Q: What is the target, and where does the binder sit?

A: It is RelE, an addiction module toxin from Dyadobacter. The site is mainly a helical surface and a neighboring loop. All structures and binding changes here are computational predictions, not observations.

Q: These are the starting sequences.

Target: MTSHTSSNHCNDRIYCIEAFKKQVEKLRKNNSYKDIDEVLFQFLNNKSIDQFRTGTLLNKSLSHPYIKHDISGRGGYRLYYLAVIINECLYLAYIHPKTGTHGSQNTTHEARAAFYKLVAEAIETGALYQVKLASERLTFCLTLPK

Binder, an 80-residue minibinder: NRDREEGKELIEEISERSGRSKEEIEAMLLEIVRSAKDPPQARARLTLLLFKLIKDLKGEDLDEMQEGIDGFYNYAREQQ

Co-folded model of the target and the binder:
Amino acid sequence: MTSHTSSNHCNDRIYCIEAFKKQVEKLRKNNSYKDIDEVLFQFLNNKSIDQFRTGTLLNKSLSHPYIKHDISGRGGYRLYYLAVIINECLYLAYIHPKTGTHGSQNTTHEARAAFYKLVAEAIETGALYQVKLASERLTFCLTLPK
Amino acid sequence: NRDREEGKELIEEISERSGRSKEEIEAMLLEIVRSAKDPPQARARLTLLLFKLIKDLKGEDLDEMQEGIDGFYNYAREQQ
Repeated sequence: MTSHTSSNHCNDRIYCIEAFKKQVEKLRKNNSYKDIDEVLFQFLNNKSIDQFRTGTLLNKSLSHPYIKHDISGRGGYRLYYLAVIINECLYLAYIHPKTGTHGSQNTTHEARAAFYKLVAEAIETGALYQVKLASERLTFCLTLPK
Repeated sequence: NRDREEGKELIEEISERSGRSKEEIEAMLLEIVRSAKDPPQARARLTLLLFKLIKDLKGEDLDEMQEGIDGFYNYAREQQ
């Protein structure tokens, strides 16, 4: 059966910086997070950009919102990720487990500026990865400047 | 219009914080918009210029300057 997919999904407009990619790779190696690819796939796949805007807004910008999203895995673990939306593209900046009181550590004003700067540097230098969504997995394809 | 006003306010803030003239700041911002290949690159370069010109730029300052970046970018694009 062919599933109907909205033409406004942003599957081909999802990017990340190295910090995000490295954290996913670290989580993949942890048995507590063995379903991380499936969890992230279901969270990211076939979503409109407006669905990502529903997270916790961390800055004053409505045009480049810097947002935090909370995610729950089937194994009972919780994560959050930080992202910036620029011109209908999603830029995943960081992901981390929520453990006790550490769930908001990277949401201070200083941490937000640091990750935003890293996203801007990645866009400028081409050190971004496109996040490909296929077969319930994420793959990371480096985008290179031309 | 509102984009022009927000862009003007951004230029004034950068000028005050950097010690450079408003004219120099405006020229730098316009060059970024003209030379960027697409909107994400333009906005990234505008943001990085803030970090370059404003010593110890804090996240609270960046949060407040976001409207100015958007306003300047939109206004400058309309002039092209």

Trial 1 makes R45G/L48V/K58E in the binder. What happens?

A: It ranks worse. In helix 3, R45 forms a salt bridge with target E124 and L48 rests against target A120, E121 and E124, while loop residue K58 only grazes the target. The variant cannot be placed reliably. Losing the charge pair and shortening the leucine are plausible causes, but neither is isolated.

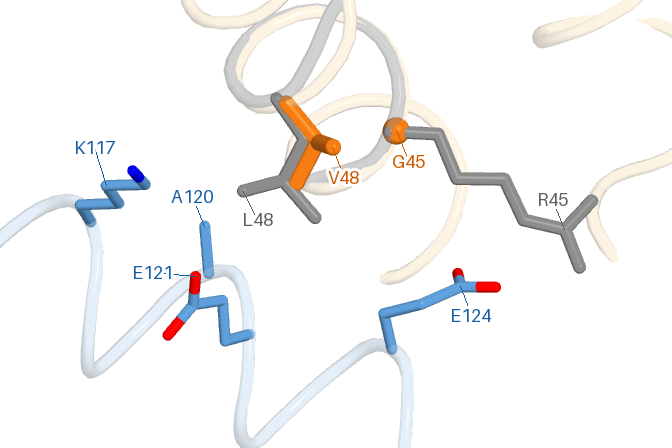
L48V and R45G on the earlier pose near target K117, A120, E121 and E124, with old side chains gray, new ones orange and target residues blue. Throughout, dashed lines are the polar contacts of just the one model drawn; some don't hold up in repeat predictions, and the text doesn't count them.

Q: Trial 2 is R43A, in helix 3?

A: It gives a predicted gain and becomes the incumbent. Alanine keeps arginine's contact with target H64, so the long, charged chain seems unnecessary. Binder P39 and P40 gain contacts with target I86 and V84, and binder D63 hydrogen-bonds to target Y116, which binder T47 no longer touches.

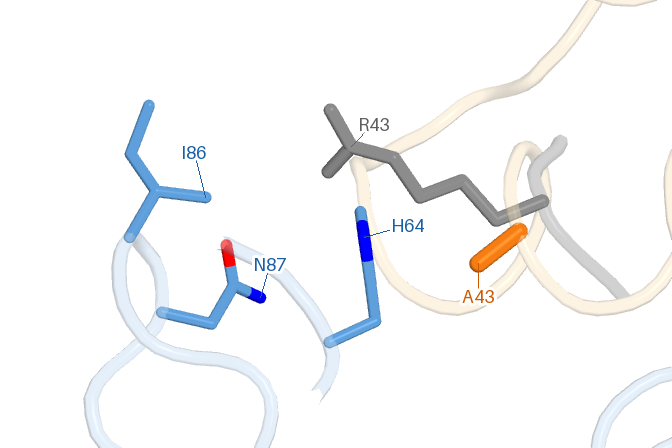
R43A with target H64, I86 and N87.

Q: And trial 3, G59Y in helix 4?

A: Predicted affinity decreases sharply. The glycine makes a backbone-to-backbone hydrogen bond with target H109, and with tyrosine no dependable pose emerges. So close an approach probably leaves no room for a ring.

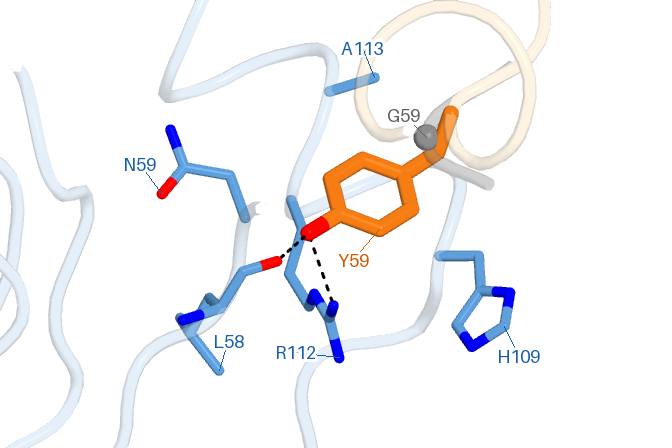
G59Y with target N59, H109, R112 and A113.

Q: What about Q66F, also in helix 4, for trial 4?

A: It is predicted to be beneficial and is carried forward. Glutamine lies along target N59, K60 and S61. Phenylalanine keeps N59 and reaches target Y116, suggesting that an aromatic neighbor suits that tyrosine. Binder E60 also gains a backbone hydrogen bond to target H109.

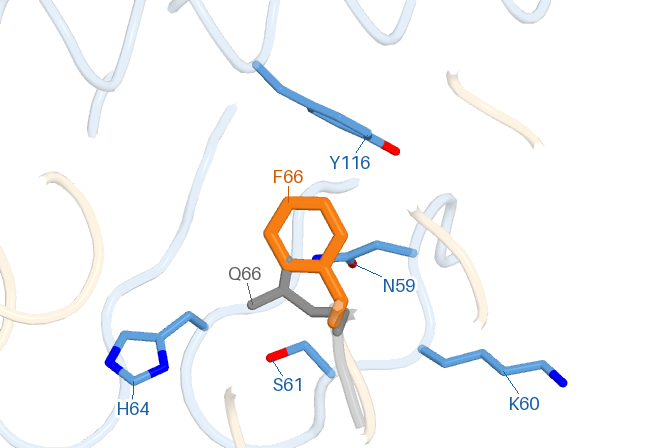
Q66F with target N59, K60, S61 and Y116.

Q: Trial 5 puts K8M in helix 1. How does it fare?

A: It ranks far worse. Neither residue touches the target consistently, yet binder P39 loses target I86, and binder P40 loses target V84 and Y91. The effect seems indirect, and the contacts do not reveal its cause.

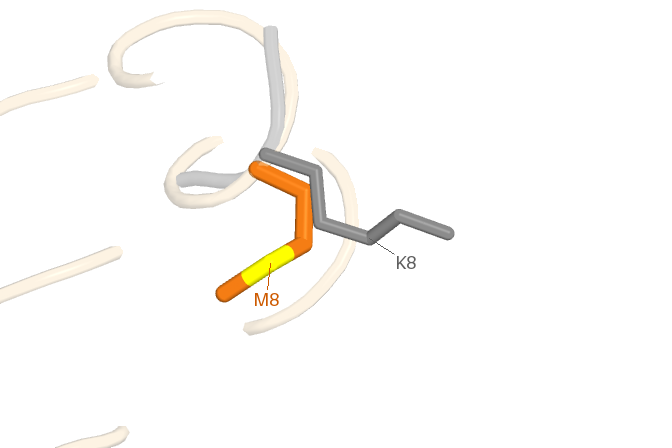
K8M, with no target residue close enough to draw.

Q: Trial 6 returns to G59Y, now alongside A43 and F66?

A: The result is a large predicted loss. Tyrosine again gives no trustworthy pose where glycine bonds to the backbone of target H109, consistent with crowding.

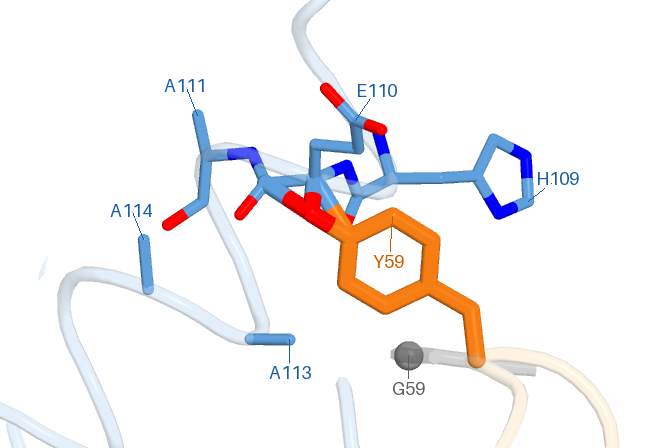
G59Y with target H109, E110 and A113.

Q: What does R77K in helix 4 do in trial 7?

A: It is predicted to be neutral, so the incumbent stays. Arginine only brushes target I86, and lysine keeps the charge without any lasting contact.

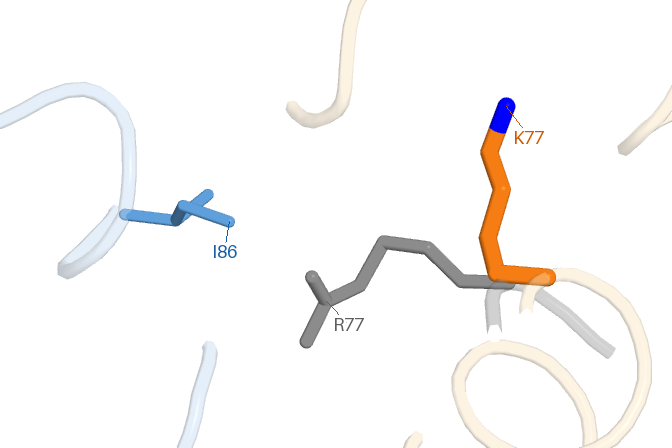
R77K with target I86.

Q: Trial 8 combines E60N/E67H/N74E along helix 4?

A: It ranks about the same and is not kept. N60 still touches target H109 but loses the backbone hydrogen bond. H67, like E67, bonds to the backbone of target K60, and position 74 loses its faint contact with target S63. Binder K58 gains a salt bridge with target E110, while binder D70 trades a hydrogen bond to target H64 for one to S63. These changes may cancel.

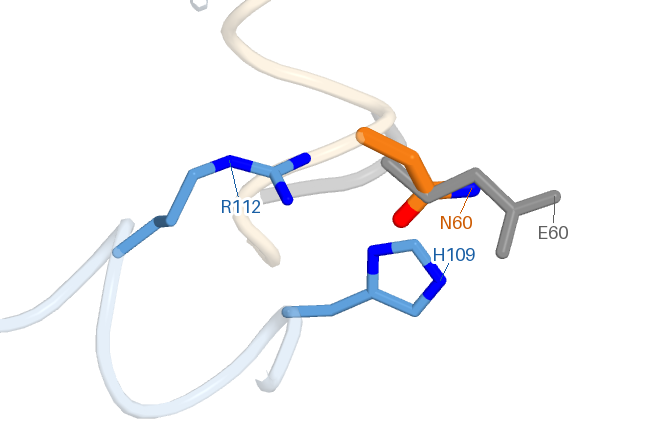
E60N with target H109 and R112.

Q: How does trial 9, T47N/F51G/F66T, compare?

A: It is far inferior by the score. In the incumbent, T47 meets target A120, F51 covers target A113 and K117, and F66 meets target N59 and Y116. The variant has no reliable placement. Removing both rings probably costs nonpolar contact, and glycine may weaken helix 3, but the effects cannot be separated.

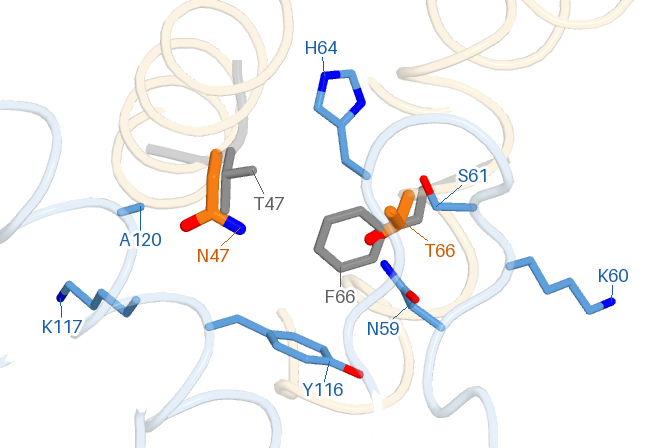
F66T and T47N on the earlier pose, with target N59, Y116 and A120.

Q: And L48F alone, in trial 10?

A: Predicted affinity decreases greatly. Leucine fits against target A120, E121 and E124, whereas phenylalanine leaves the pose uncertain. Since the valine variant also ranks worse, albeit with other replacements, shape may matter more here than hydrophobicity alone.

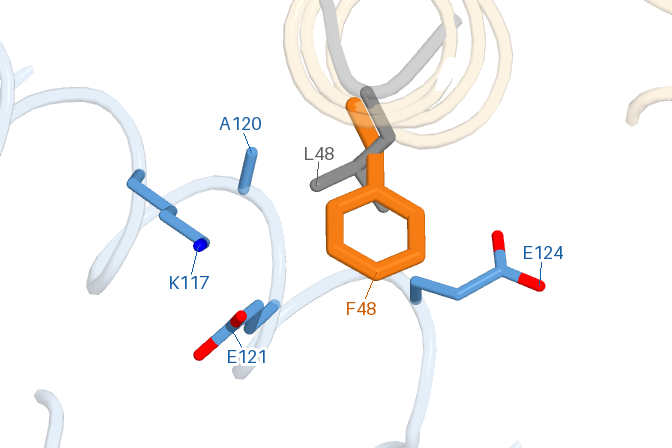
L48F with target A120, E121 and E124.

Q: Trial 11 is D70N, in helix 4?

A: It is roughly level by the score, and D70 stays. Aspartate hydrogen-bonds to target S61 and H64 and the backbone of target L62 and S63, while asparagine simply touches S63. Binder E67 picks up bonds to that loop and binder F66 reaches H64, perhaps compensating, though binder P40 and A43 lose contacts.

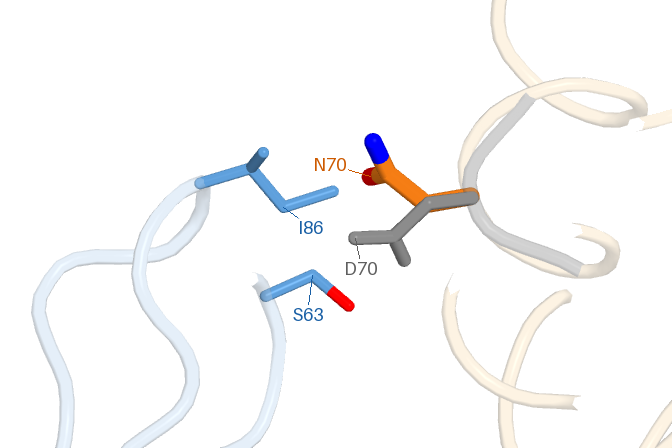
D70N with target S63 and I86, the old binder laid onto the new pose.

Q: What comes of D38S/T47I/G59A in trial 12?

A: A large predicted gain makes it the incumbent. A59 nestles against target H109, R112 and A113, in place of glycine's backbone bond. A methyl group plausibly fills space too tight for tyrosine, and alanine favors helices. I47 keeps the contact with target A120 using a more hydrophobic side chain, while loop position 38 loses its marginal touch on target N87.

Binder D63 and E67 gain hydrogen bonds to target N59 and S63, and binder F66 reaches target H64, while binder P39 and P40 lose contacts. No single replacement can take the credit.

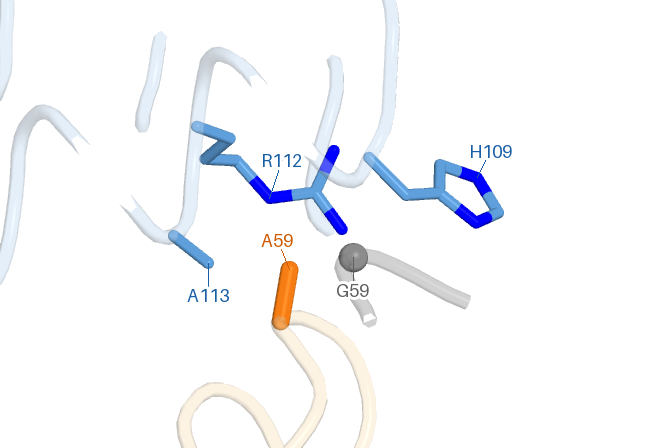
G59A with target H109, R112 and A113.

Q: Trial 13 tries L62F in helix 4. What follows?

A: It is predicted to be strongly deleterious. Both side chains touch target Y116, but binder A59 loses target R112, binder D63 loses its bond to target N59, and binder E67 loses contact with target S63. Although binder P40 gains target N87, the ring may nudge helix 4 out of position.

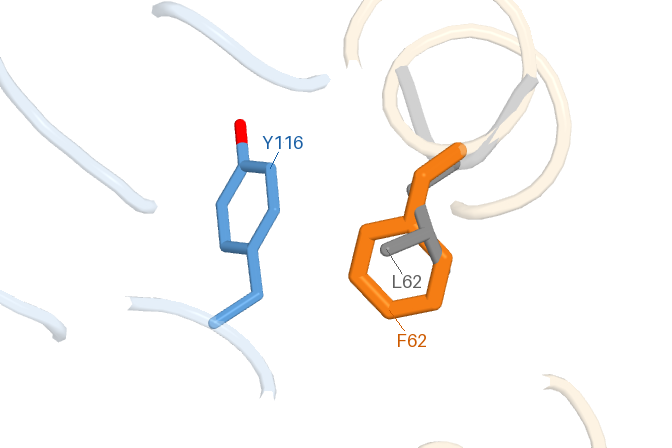
L62F with target Y116, the old binder laid onto the new pose.

Q: And I47P/F51A/E60R, trial 14?

A: It ranks far worse. I47 ordinarily meets target A120, F51 meets target K117, and E60 hydrogen-bonds to target H109, but this variant has no dependable pose. Proline could disrupt helix 3, alanine removes a ring, and arginine brings positive charge near target R112. Any of these might contribute.

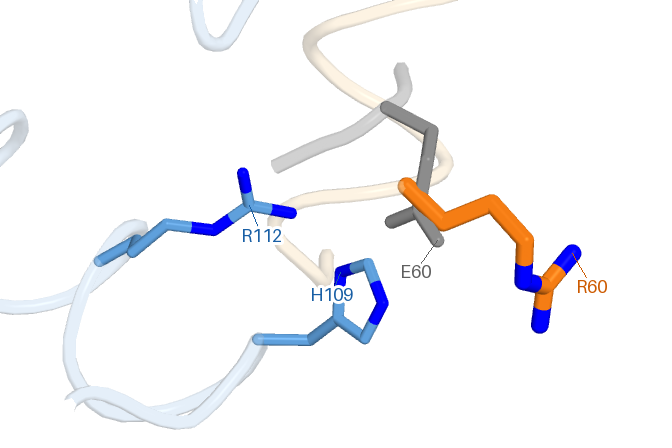
E60R with target H109 and R112.

Q: Trial 15 places K22R in helix 2?

A: Predicted affinity is essentially unchanged, and the incumbent stands. The charge is preserved, and neither residue engages the target steadily.

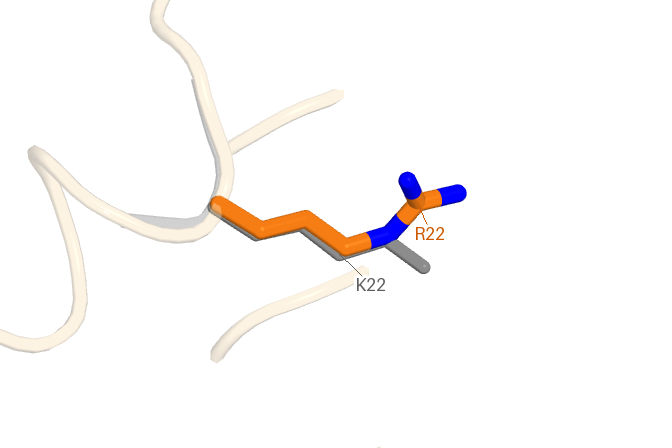
K22R, with no target residue close enough to draw.

Q: What about L50A in helix 3, for trial 16?

A: It is inferior by the score. Neither residue holds a target contact, though binder E67 stops resting against target S63. Leucine may support the binder's own fold, but the contacts leave this unexplained.

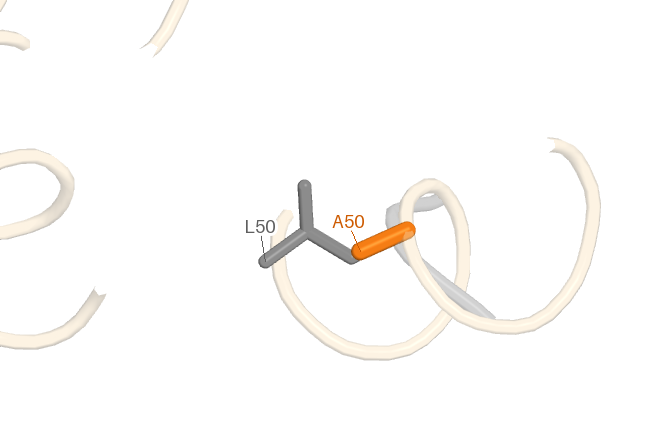
L50A, with no target residue close enough to draw.

Q: And A44R, in the same helix, for trial 17?

A: It brings a large predicted loss. Alanine sits against target A120 and I123, and the arginine variant cannot be positioned with confidence. That nonpolar spot probably cannot accommodate a long, charged chain.

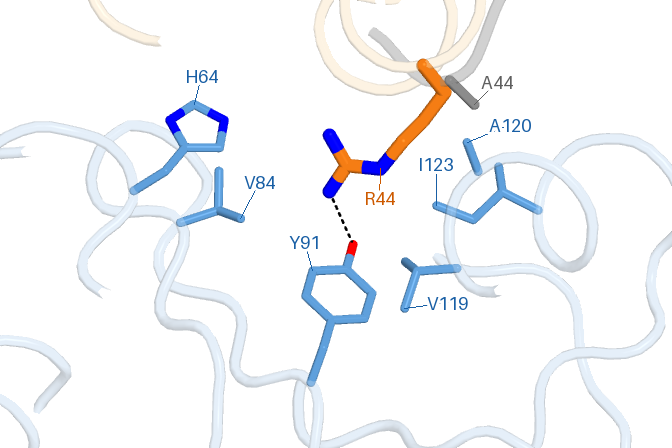
A44R with target Y91, V119, A120 and I123.

Q: Which design is best overall?

A: The trial 12 design, carrying D38S/R43A/T47I/G59A/Q66F. It ranks far better than the start, and its interface is predicted with confidence.

Final binder: NRDREEGKELIEEISERSGRSKEEIEAMLLEIVRSAKSPPQAAARLILLLFKLIKDLKAEDLDEMFEGIDGFYNYAREQQ

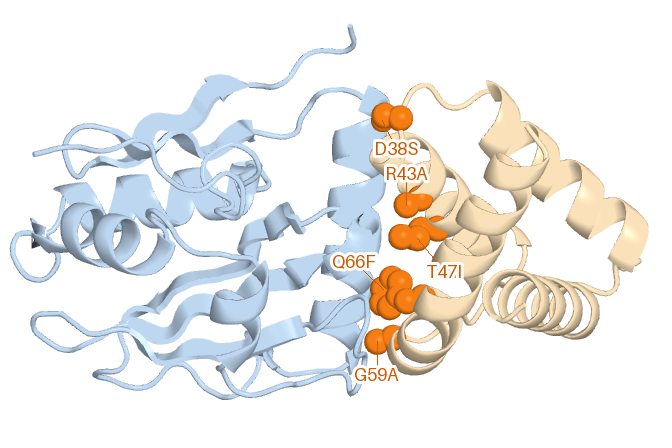
The final complex, with the target pale blue, the binder pale orange and side chains that differ from the start as orange spheres.

Q: So what does this target want from a binder?

A: The predictions favor closely fitted nonpolar side chains on helices 3 and 4. Small binder residues suit position 44, against target A120 and I123, and position 59, against target H109, R112 and A113. Leucine is preferred to phenylalanine at binder positions 48 and 62, while a ring suits position 66, beside target H64 and Y116. Binder I47 and F51 cover target A120 and K117, though neither is tested alone.

Around these, the favored design pairs binder R45 with target E124 and binder D63 with target R112, and binder E60 and E67 hydrogen-bond to target H109 and S63. The predictions argue against bulk at binder positions 44, 48, 59 and 62, and against assuming that residues without target contacts, such as binder K8 and L50, are free to change.